Scientist: What surface of the target does this antibody cover?

Colleague: A largely helical face, mixing hydrophobic and charged side chains, on a type II toxin-antitoxin RelE/ParE family toxin from the DPANN group. All structures and outcomes here are computed, and none is measured.

Scientist: The target sequence is: MSYQLKWSNLALESLEKLPFEIAERILKKLDQVKENPKHFIEGLVGLDFKKVRVGDYRVLVDLLENEKIIAIRDLGHRKNIYKKYKTD

The starting antibody Fv, numbered sequentially along each chain, is: VH: QVQLKESGPGLVAPSQSLSITCTVSGFSLTKNNVHWVRQPPGKGLEWLGVIFSRGRTYYNSALMSRLSINRDNSKSQVFLKLNSLQTDDTAIYYCARSLSIVSPYFDYWGQGTLVTVSA VL: DIQMTQSPASLSASVGETVTITCRASENIYDHVAWYQHKQGKSPQLLVYNADNLAEGVPSRFSGSGSGTQFSLKINSLQPEDFGSYYCQHTFTVDFTFGGGTKLEIK

Predicted starting complex, target first:
């Protein structure tokens, strides 16, 4: 059974602000991720959520293995996205 | 209540241009996407194009030289224009909504408007 | 553009029968398929999205399945109101191509 994507409101807003070509690349990558999540989803040091890399962009996710859900928290350019989530 | 309604000319001569207006209610054109679809008599559905919530347009590659989609957000209207009409452009024309780039399927459709291209 | 090859083009069946309509995509589209019902004189109506999700208000006798390039719409225990035309559509890229349609008629 393949994973289901669940989009937070913040993630949808972030996606819709991107240039269309970048948004499309992210969506196509997420299709691959749904089929093989552990291959593409990486942990983050000091944070309890995970990431997917798409070029210079990062998609912040929770992997809910029991529910078969990839919950999409937020996304953005690698230079900016982590500023919202500093641990200190 | 989400609704879409097409308004078109009915009968148009070949070589002229077709203009159809889709008037929407129950959602904002800046939050959802509007597609155009047609069905020629005795044939299947043919996707024509889309205007996304942010205003970007995409068109059926076979028709893109003759086709344009515009909108007026303040009037909740989307406009389809098809130039250089031929008799095989006779069809029922529909507008339809999709929620977002991540939910691109057409959940609400207008009633359709018949356009006949005849000399 | 991605082609959607739908079969059969027409199908005759009796009330109470189960029918299956198929659609093949020319390339991998994962689960990005929608199915629509189109009755003469009416606008199309969404039945299934993302291959196997039933749209709001659609009877449970309808179901979708498939992934990759092969997809099916199944209608269990046909009712009189189910006769009409059915279309698959890919939603994977911005060409949004429909299948050729299947006309479902009463036998």
């Amino acid at each position: 059974m393949s994973y289901q994507l669940k989009w937070s409101n913040l993630a949808l807003e972030s996606l819709e602000k991107l240039p269309f070509e970048i948004a499309e690349r992210i969506l196509k990558k997420l299709d691959q991720v749904k089929e093989n999540p552990k291959h593409f989803i990486e942990g983050l040091v000091g944070l309890d959520f995970k990431k997917v890399r798409v070029g210079d962009y990062r998609v912040l996710v929770d992997l809910l293995e029991n529910e078969k859900i990839i919950a999409i928290r937020d996304l953005g350019h690698r230079k900016n996205i982590y500023k919202k989530y500093k641990t200190d | 209540q989400v609704q879409l309604k097409e308004s078109g000319p009915g009968l148009v001569a070949p070589s002229q241009s077709l203009s159809i207006t889709c008037t929407v209610s129950g959602f904002s054109l800046t939050k959802n996407n509007v597609h155009w679809v047609r069905q020629p008599p005795g044939k299947g559905l043919e996707w024509l194009g889309v205007i996304f919530s942010r205003g970007r347009t995409y068109y059926n590659s076979a028709l893109m030289s003759r086709l344009s989609i515009n909108r007026d957000n303040s009037k909740s209207q989307v406009f389809l224009k098809l130039n250089s009409l031929q008799t095989d452009d006779t069809a029922i024309y529909y507008c339809a909504r999709s929620l977002s780039i991540v939910s691109p399927y057409f959940d609400y459709w207008g009633q359709g408007t018949l356009v006949t291209v005849s000399a | 553009d991605i082609q959607m090859t739908q079969s059969p083009a027409s199908l005759s069946a009796s009330v109470g029968e189960t029918v299956t309509i198929t659609c093949r995509a020319s390339e991998n589209i994962y689960d990005h398929v929608a199915w629509y019902q189109h009755k003469q004189g009416k606008s199309p109506q969404l039945l299934v999205y993302n291959a196997d999700n039933l749209a709001e208000g659609v009877p449970s006798r309808f179901s979708g399945s498939g992934s990759g390039t092969q997809f099916s719409l199944k209608i269990n225990s046909l009712q009189p109101e189910d006769f009409g035309s059915y279309y698959c559509q890919h939603t994977f890229t911005v060409d949004f191509t429909f299948g050729g349609g299947t006309k479902l008629e009463i036998k």

Heavy-chain Arg56Glu/Tyr105Trp: keep or toss?

Colleague: Keep; predicted binding improves. Position 56 in CDR-H2 only grazes target Phe20 as either residue, and position 105 in CDR-H3 makes no lasting target contact. The contacts don't explain the gain, and neither mutation alone can be credited. This mutant becomes the current lead.

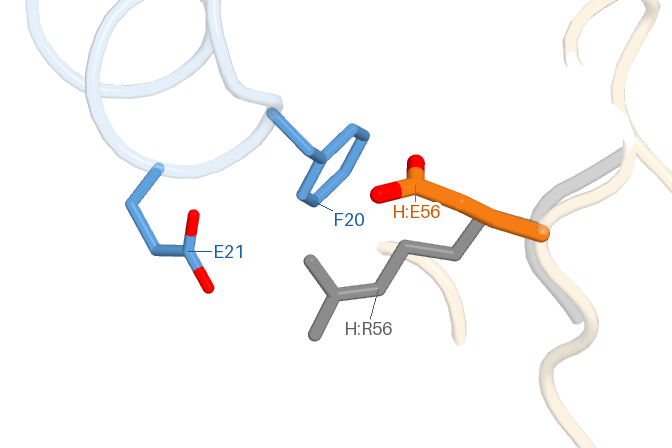
Heavy-chain Arg56Glu near target Phe20 and Glu21, with the old side chain gray, the new one orange and target residues blue. These views use one predicted model apiece and draw its polar contacts as dashes; the discussion ignores those that don't recur across predictions.

Scientist: Would you expect light-chain Thr93Tyr to bind less well than the current lead?

Colleague: Yes, much weaker binding is expected. The CDR-L3 threonine just brushes target Lys28, and the mutant has no reliable placement on the target. Perhaps a large ring doesn't fit there.

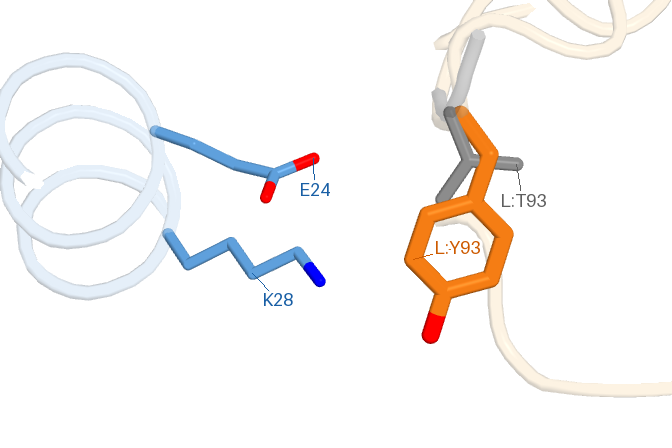
Light-chain Thr93Tyr, overlaid on the earlier pose, with target Glu24 and Lys28.

Scientist: Would heavy-chain Tyr58Ile/Ser100Arg compromise the antibody's hold?

Colleague: Yes, severely, by prediction. Tyr58 in CDR-H2 rests against target Phe20, while Ser100 in CDR-H3 skims target Glu16. The mutant's binding mode is uncertain, and either the lost ring or the bulky arginine could be responsible.

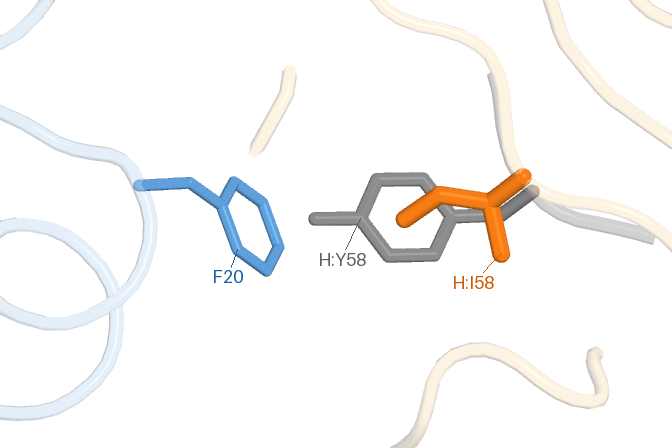
Heavy-chain Tyr58Ile, overlaid on the earlier pose, with target Phe20.

Scientist: Does heavy-chain Phe52Met reduce affinity?

Colleague: Yes, predicted affinity drops sharply. Both side chains at this CDR-H2 position lie against target Phe20, so contact alone isn't enough. A flat, rigid ring probably supports that phenylalanine better than flexible methionine does.

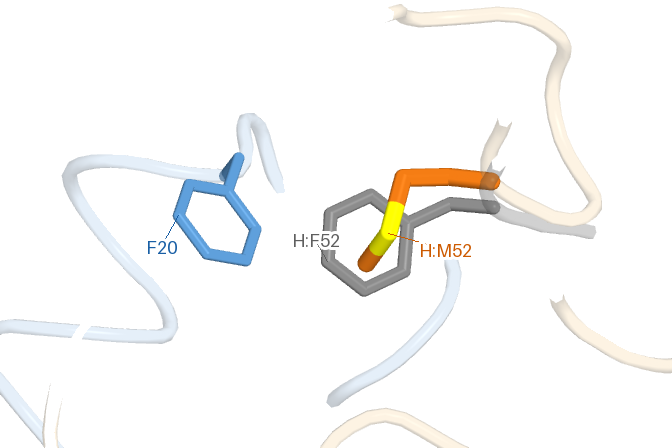
Heavy-chain Phe52Met with target Phe20.

Scientist: Does heavy-chain Ser100Tyr with light-chain Phe92Tyr bind more tightly than the current lead?

Colleague: No, modelled binding is far weaker. Ser100 hardly reaches target Glu16, and Phe92 in CDR-L3 leans on target Lys28. With no dependable structure for the mutant, I can't separate added bulk at 100 from the new hydroxyl at 92.

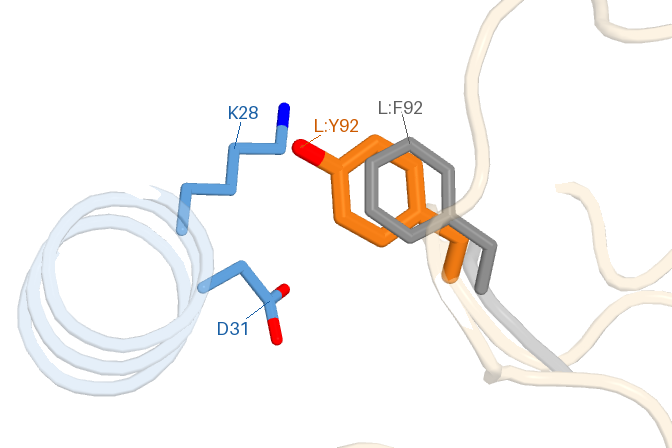
Light-chain Phe92Tyr with target Lys28 and Asp31.

Scientist: Light-chain Tyr30Leu: keep or toss?

Colleague: Toss; predicted binding is much worse. This CDR-L1 tyrosine lies across target Asp31 and Glu35, whereas the leucine mutant finds no convincing position. Leucine is hydrophobic but lacks the broad ring and polar tip that may suit this acidic patch.

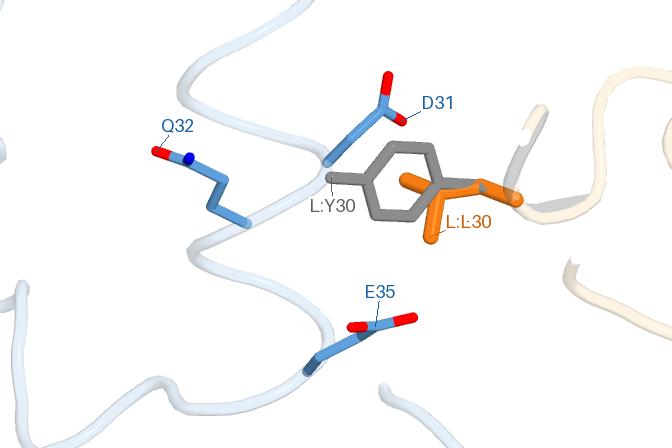
Light-chain Tyr30Leu, overlaid on the earlier pose, with target Asp31, Gln32 and Glu35.

Scientist: Would you anticipate weaker binding from heavy-chain Arg54Gln/Ile101Gln?

Colleague: Yes, the prediction is far weaker. Arg54 in CDR-H2 hydrogen-bonds to the backbone of target Glu16 and Leu18, and Ile101 in CDR-H3 nestles against target Leu15 and Leu27. The mutant has no clear binding mode. It loses a positive charge and puts a polar group at a greasy contact, and either could hurt.

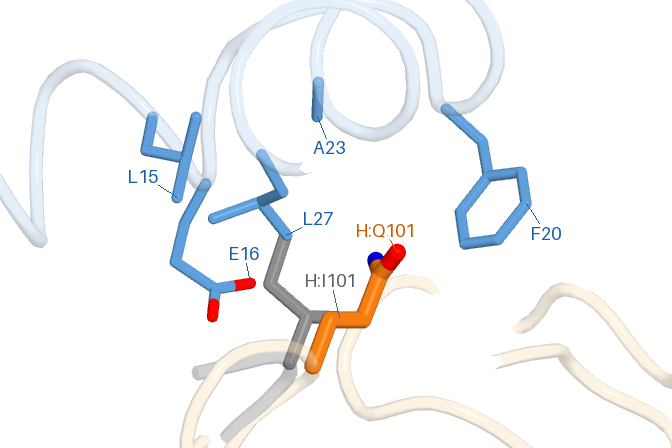
Heavy-chain Ile101Gln, overlaid on the earlier pose, with target Leu15, Phe20 and Leu27.

Scientist: Would heavy-chain Arg54Lys loosen the hold?

Colleague: Unlikely; the predicted hold stays about the same. Lysine gives up arginine's backbone hydrogen bonds but sits against target Glu16. That suggests a long, positive side chain matters more than those particular bonds. The current lead keeps its arginine.

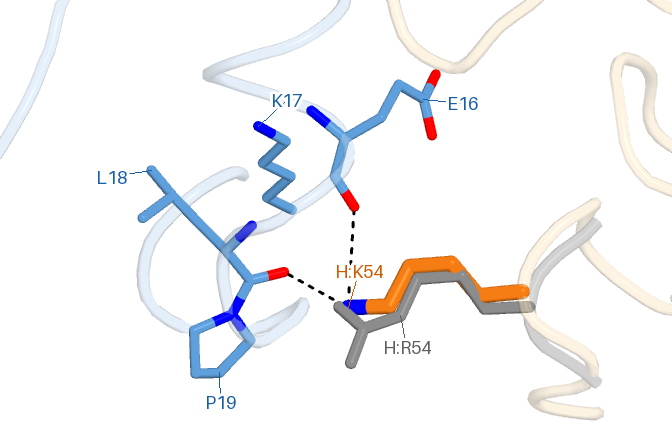
Heavy-chain Arg54Lys with target Glu16, Lys17 and Leu18.

Scientist: Does light-chain Tyr30Gln lower affinity?

Colleague: Yes, computed affinity falls steeply. Tyrosine covers target Asp31 and Glu35, but with glutamine the complex is poorly defined. Polarity without the ring apparently doesn't suffice.

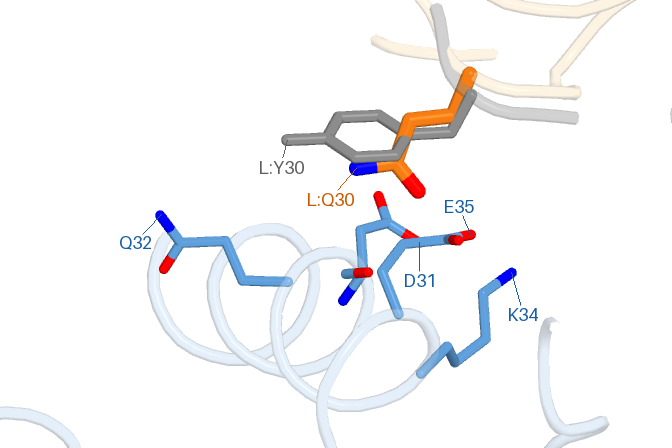
Light-chain Tyr30Gln with target Asp31, Lys34 and Glu35.

Scientist: Is binding tighter with heavy-chain Ile101Val plus light-chain Tyr30Arg?

Colleague: No, it is predicted to be much weaker, with no trustworthy placement. Valine shortens the side chain touching target Leu15 and Leu27, while arginine replaces the ring over target Asp31 and Glu35. This pair can't tell us what each costs.

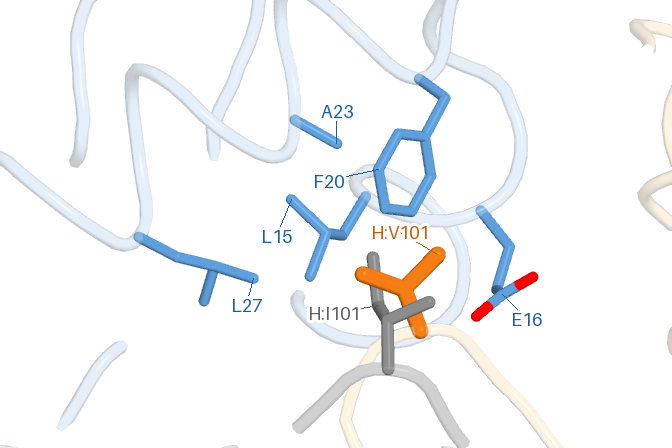
Heavy-chain Ile101Val with target Leu15, Phe20 and Leu27.

Scientist: Keep or toss light-chain Tyr30Ile?

Colleague: Toss; modelled binding worsens greatly, and the antibody's position becomes uncertain. Like leucine, isoleucine seems a poor substitute for a ring spanning target Asp31 and Glu35.

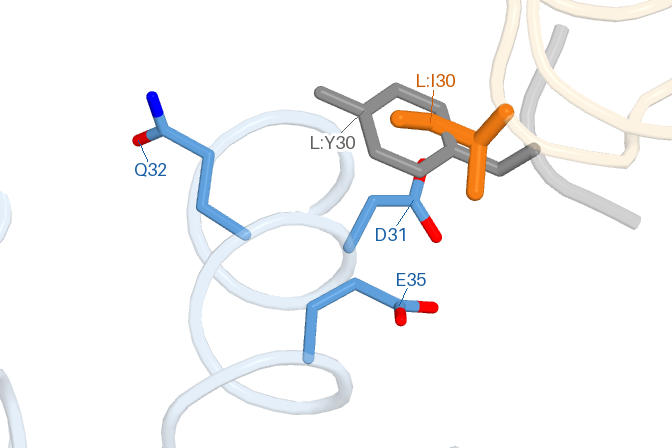
Light-chain Tyr30Ile with target Asp31, Gln32 and Glu35.

Scientist: Should heavy-chain Arg54Glu bind less well than the current lead?

Colleague: Yes, far weaker binding is anticipated, and no firm arrangement emerges. Glutamate can't donate arginine's hydrogen bonds to the backbone of target Glu16 and Leu18, and the Glu16 side chain may repel it. Since lysine is tolerated, charge is the likelier explanation.

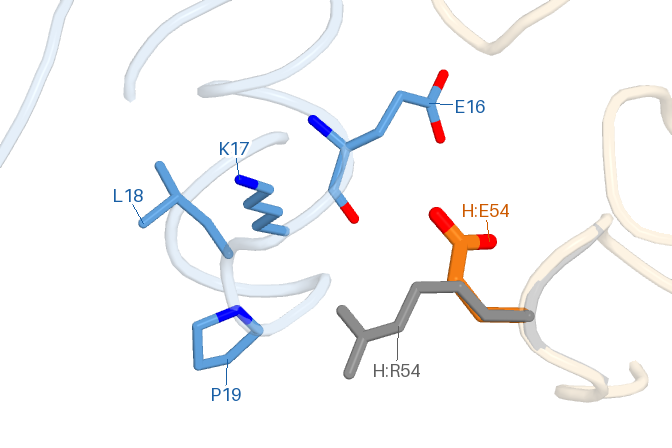
Heavy-chain Arg54Glu, overlaid on the earlier pose, with target Glu16, Lys17 and Leu18.

Scientist: Would heavy-chain Val102Phe compromise the grip?

Colleague: Yes, badly, according to the prediction. This CDR-H3 valine tucks among target Trp7, Leu12 and Leu27, while the mutant can't be placed with confidence. Phenylalanine suits hydrophobic surroundings but is probably too large for this niche.

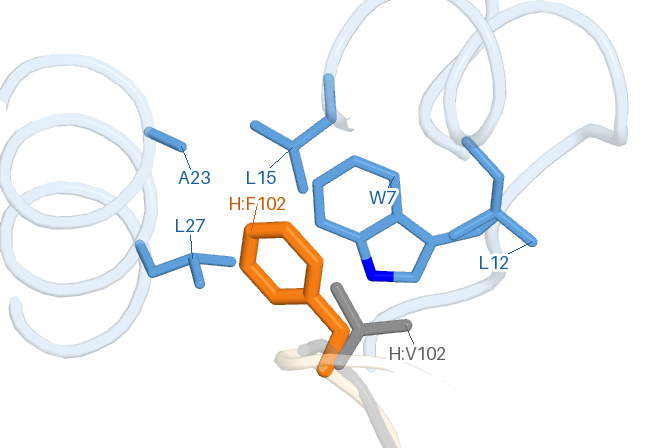
Heavy-chain Val102Phe, overlaid on the earlier pose, with target Trp7, Leu12 and Leu27.

Scientist: Does heavy-chain Glu56Ser reduce affinity?

Colleague: Yes, predicted affinity declines. Glutamate grazes target Phe20, and serine makes no lasting contact. So slight a touch hardly explains the loss, though glutamate's length or charge may help indirectly.

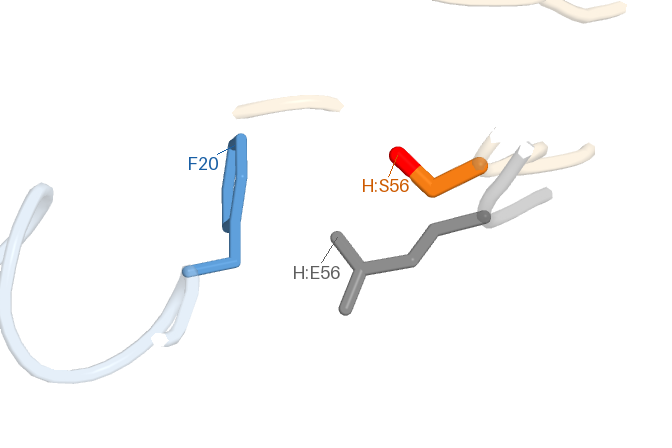
Heavy-chain Glu56Ser with target Phe20.

Scientist: Does heavy-chain Pro104Arg bind more tightly than the current lead?

Colleague: Yes, much more tightly, by prediction. The CDR-H3 proline has no persistent target contact, whereas arginine forms a salt bridge with target Glu24. Heavy-chain Ile101 also trades its contact with target Leu27 for one with Phe20. The new charge pair probably drives the gain, perhaps helped by the loop adjusting. This mutant becomes the current lead.

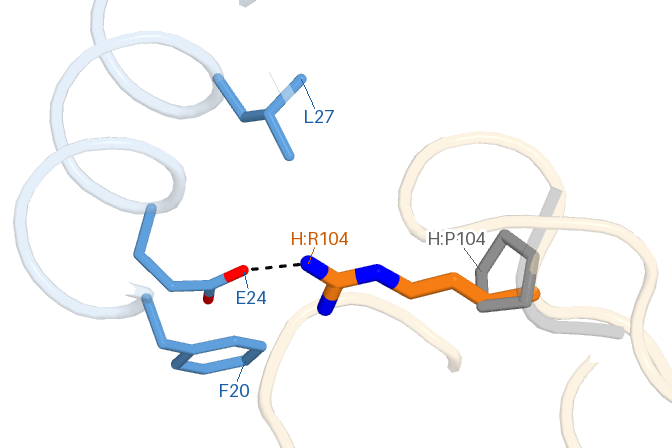
Heavy-chain Pro104Arg with target Phe20, Glu24 and Leu27.

Scientist: Heavy-chain Tyr58Gln: keep or toss?

Colleague: Toss; computed binding worsens. Tyrosine presses against target Phe20, but glutamine only brushes it, and heavy-chain Ile101 loses its Phe20 contact too. The ring seems to help hold that hydrophobic cluster together.

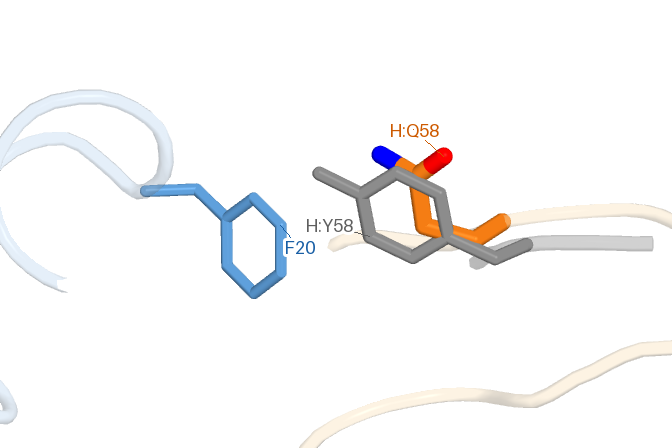
Heavy-chain Tyr58Gln with target Phe20.

Scientist: Would you expect light-chain Tyr30Arg by itself to weaken the current lead?

Colleague: Yes, much weaker binding is expected. Arginine retains tyrosine's contact with target Asp31 but loses Glu35, and no salt bridge appears. Even beside two acids, the ring's shape seems worth more than an opposite charge.

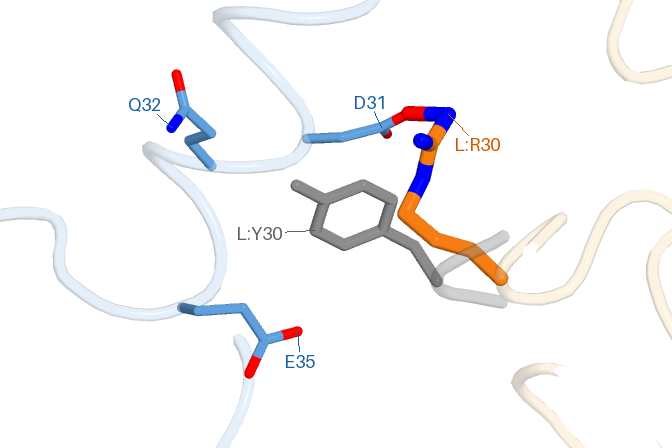
Light-chain Tyr30Arg with target Asp31, Gln32 and Glu35.

Scientist: Would heavy-chain Tyr58Phe/Ile101Pro compromise the hold?

Colleague: Yes, the predicted hold is far poorer, with no settled binding mode. Tyr58 lies on target Phe20, while Ile101 touches target Leu15, Glu16 and Phe20 and hydrogen-bonds to Glu16 through its own backbone. Proline has no backbone NH and restricts the loop, making it a plausible cause, but the lost hydroxyl at 58 may also matter.

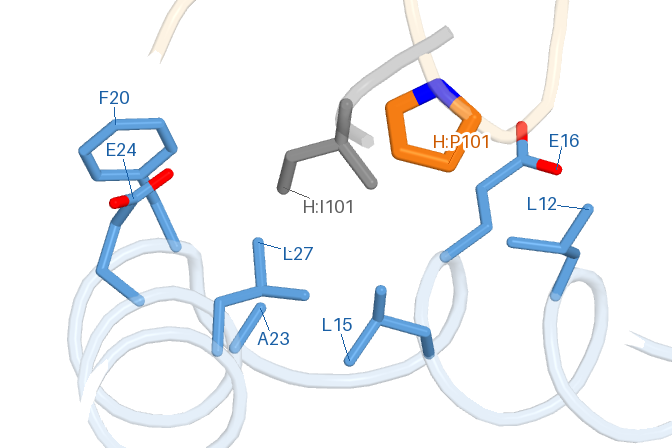
Heavy-chain Ile101Pro with target Leu15, Glu16 and Phe20.

Scientist: Which design is best overall?

Colleague: Heavy-chain Arg56Glu/Pro104Arg/Tyr105Trp, with the light chain unchanged. It is predicted to bind far better than the starting antibody, through a confidently modelled interface.

Its sequence is: VH: QVQLKESGPGLVAPSQSLSITCTVSGFSLTKNNVHWVRQPPGKGLEWLGVIFSRGETYYNSALMSRLSINRDNSKSQVFLKLNSLQTDDTAIYYCARSLSIVSRWFDYWGQGTLVTVSA VL: DIQMTQSPASLSASVGETVTITCRASENIYDHVAWYQHKQGKSPQLLVYNADNLAEGVPSRFSGSGSGTQFSLKINSLQPEDFGSYYCQHTFTVDFTFGGGTKLEIK

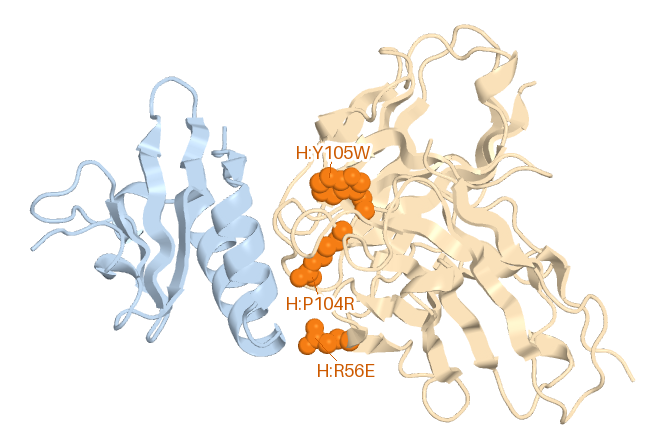
The whole final complex, with the target pale blue, the antibody pale orange and side chains that differ from the start as orange spheres.

Scientist: So what does this target want from a binder?

Colleague: The predictions favor enclosing target Phe20 with aromatic rings at heavy-chain 52 and 58, supported by heavy-chain Ile101 and light-chain Val94. They favor a compact hydrophobic residue at heavy-chain 102, among target Trp7, Leu12 and Leu27. Positive charge suits two heavy-chain sites: arginine at 104 for target Glu24, and arginine or lysine at 54 beside target Glu16. At heavy-chain 56, glutamate does better than serine.

On the light chain, they favor Tyr30 across target Asp31 and Glu35. The modelled interface also includes light-chain His32 hydrogen-bonding to target Asp31, light-chain Phe92 against target Lys28, and light-chain Asp31 pairing with target Lys34 despite lying near the target's own Asp31.

They argue against removing the rings at heavy-chain 52 and 58 or light-chain 30, placing an acid at heavy-chain 54, and putting bulky aromatics at heavy-chain 102 or light-chain 93.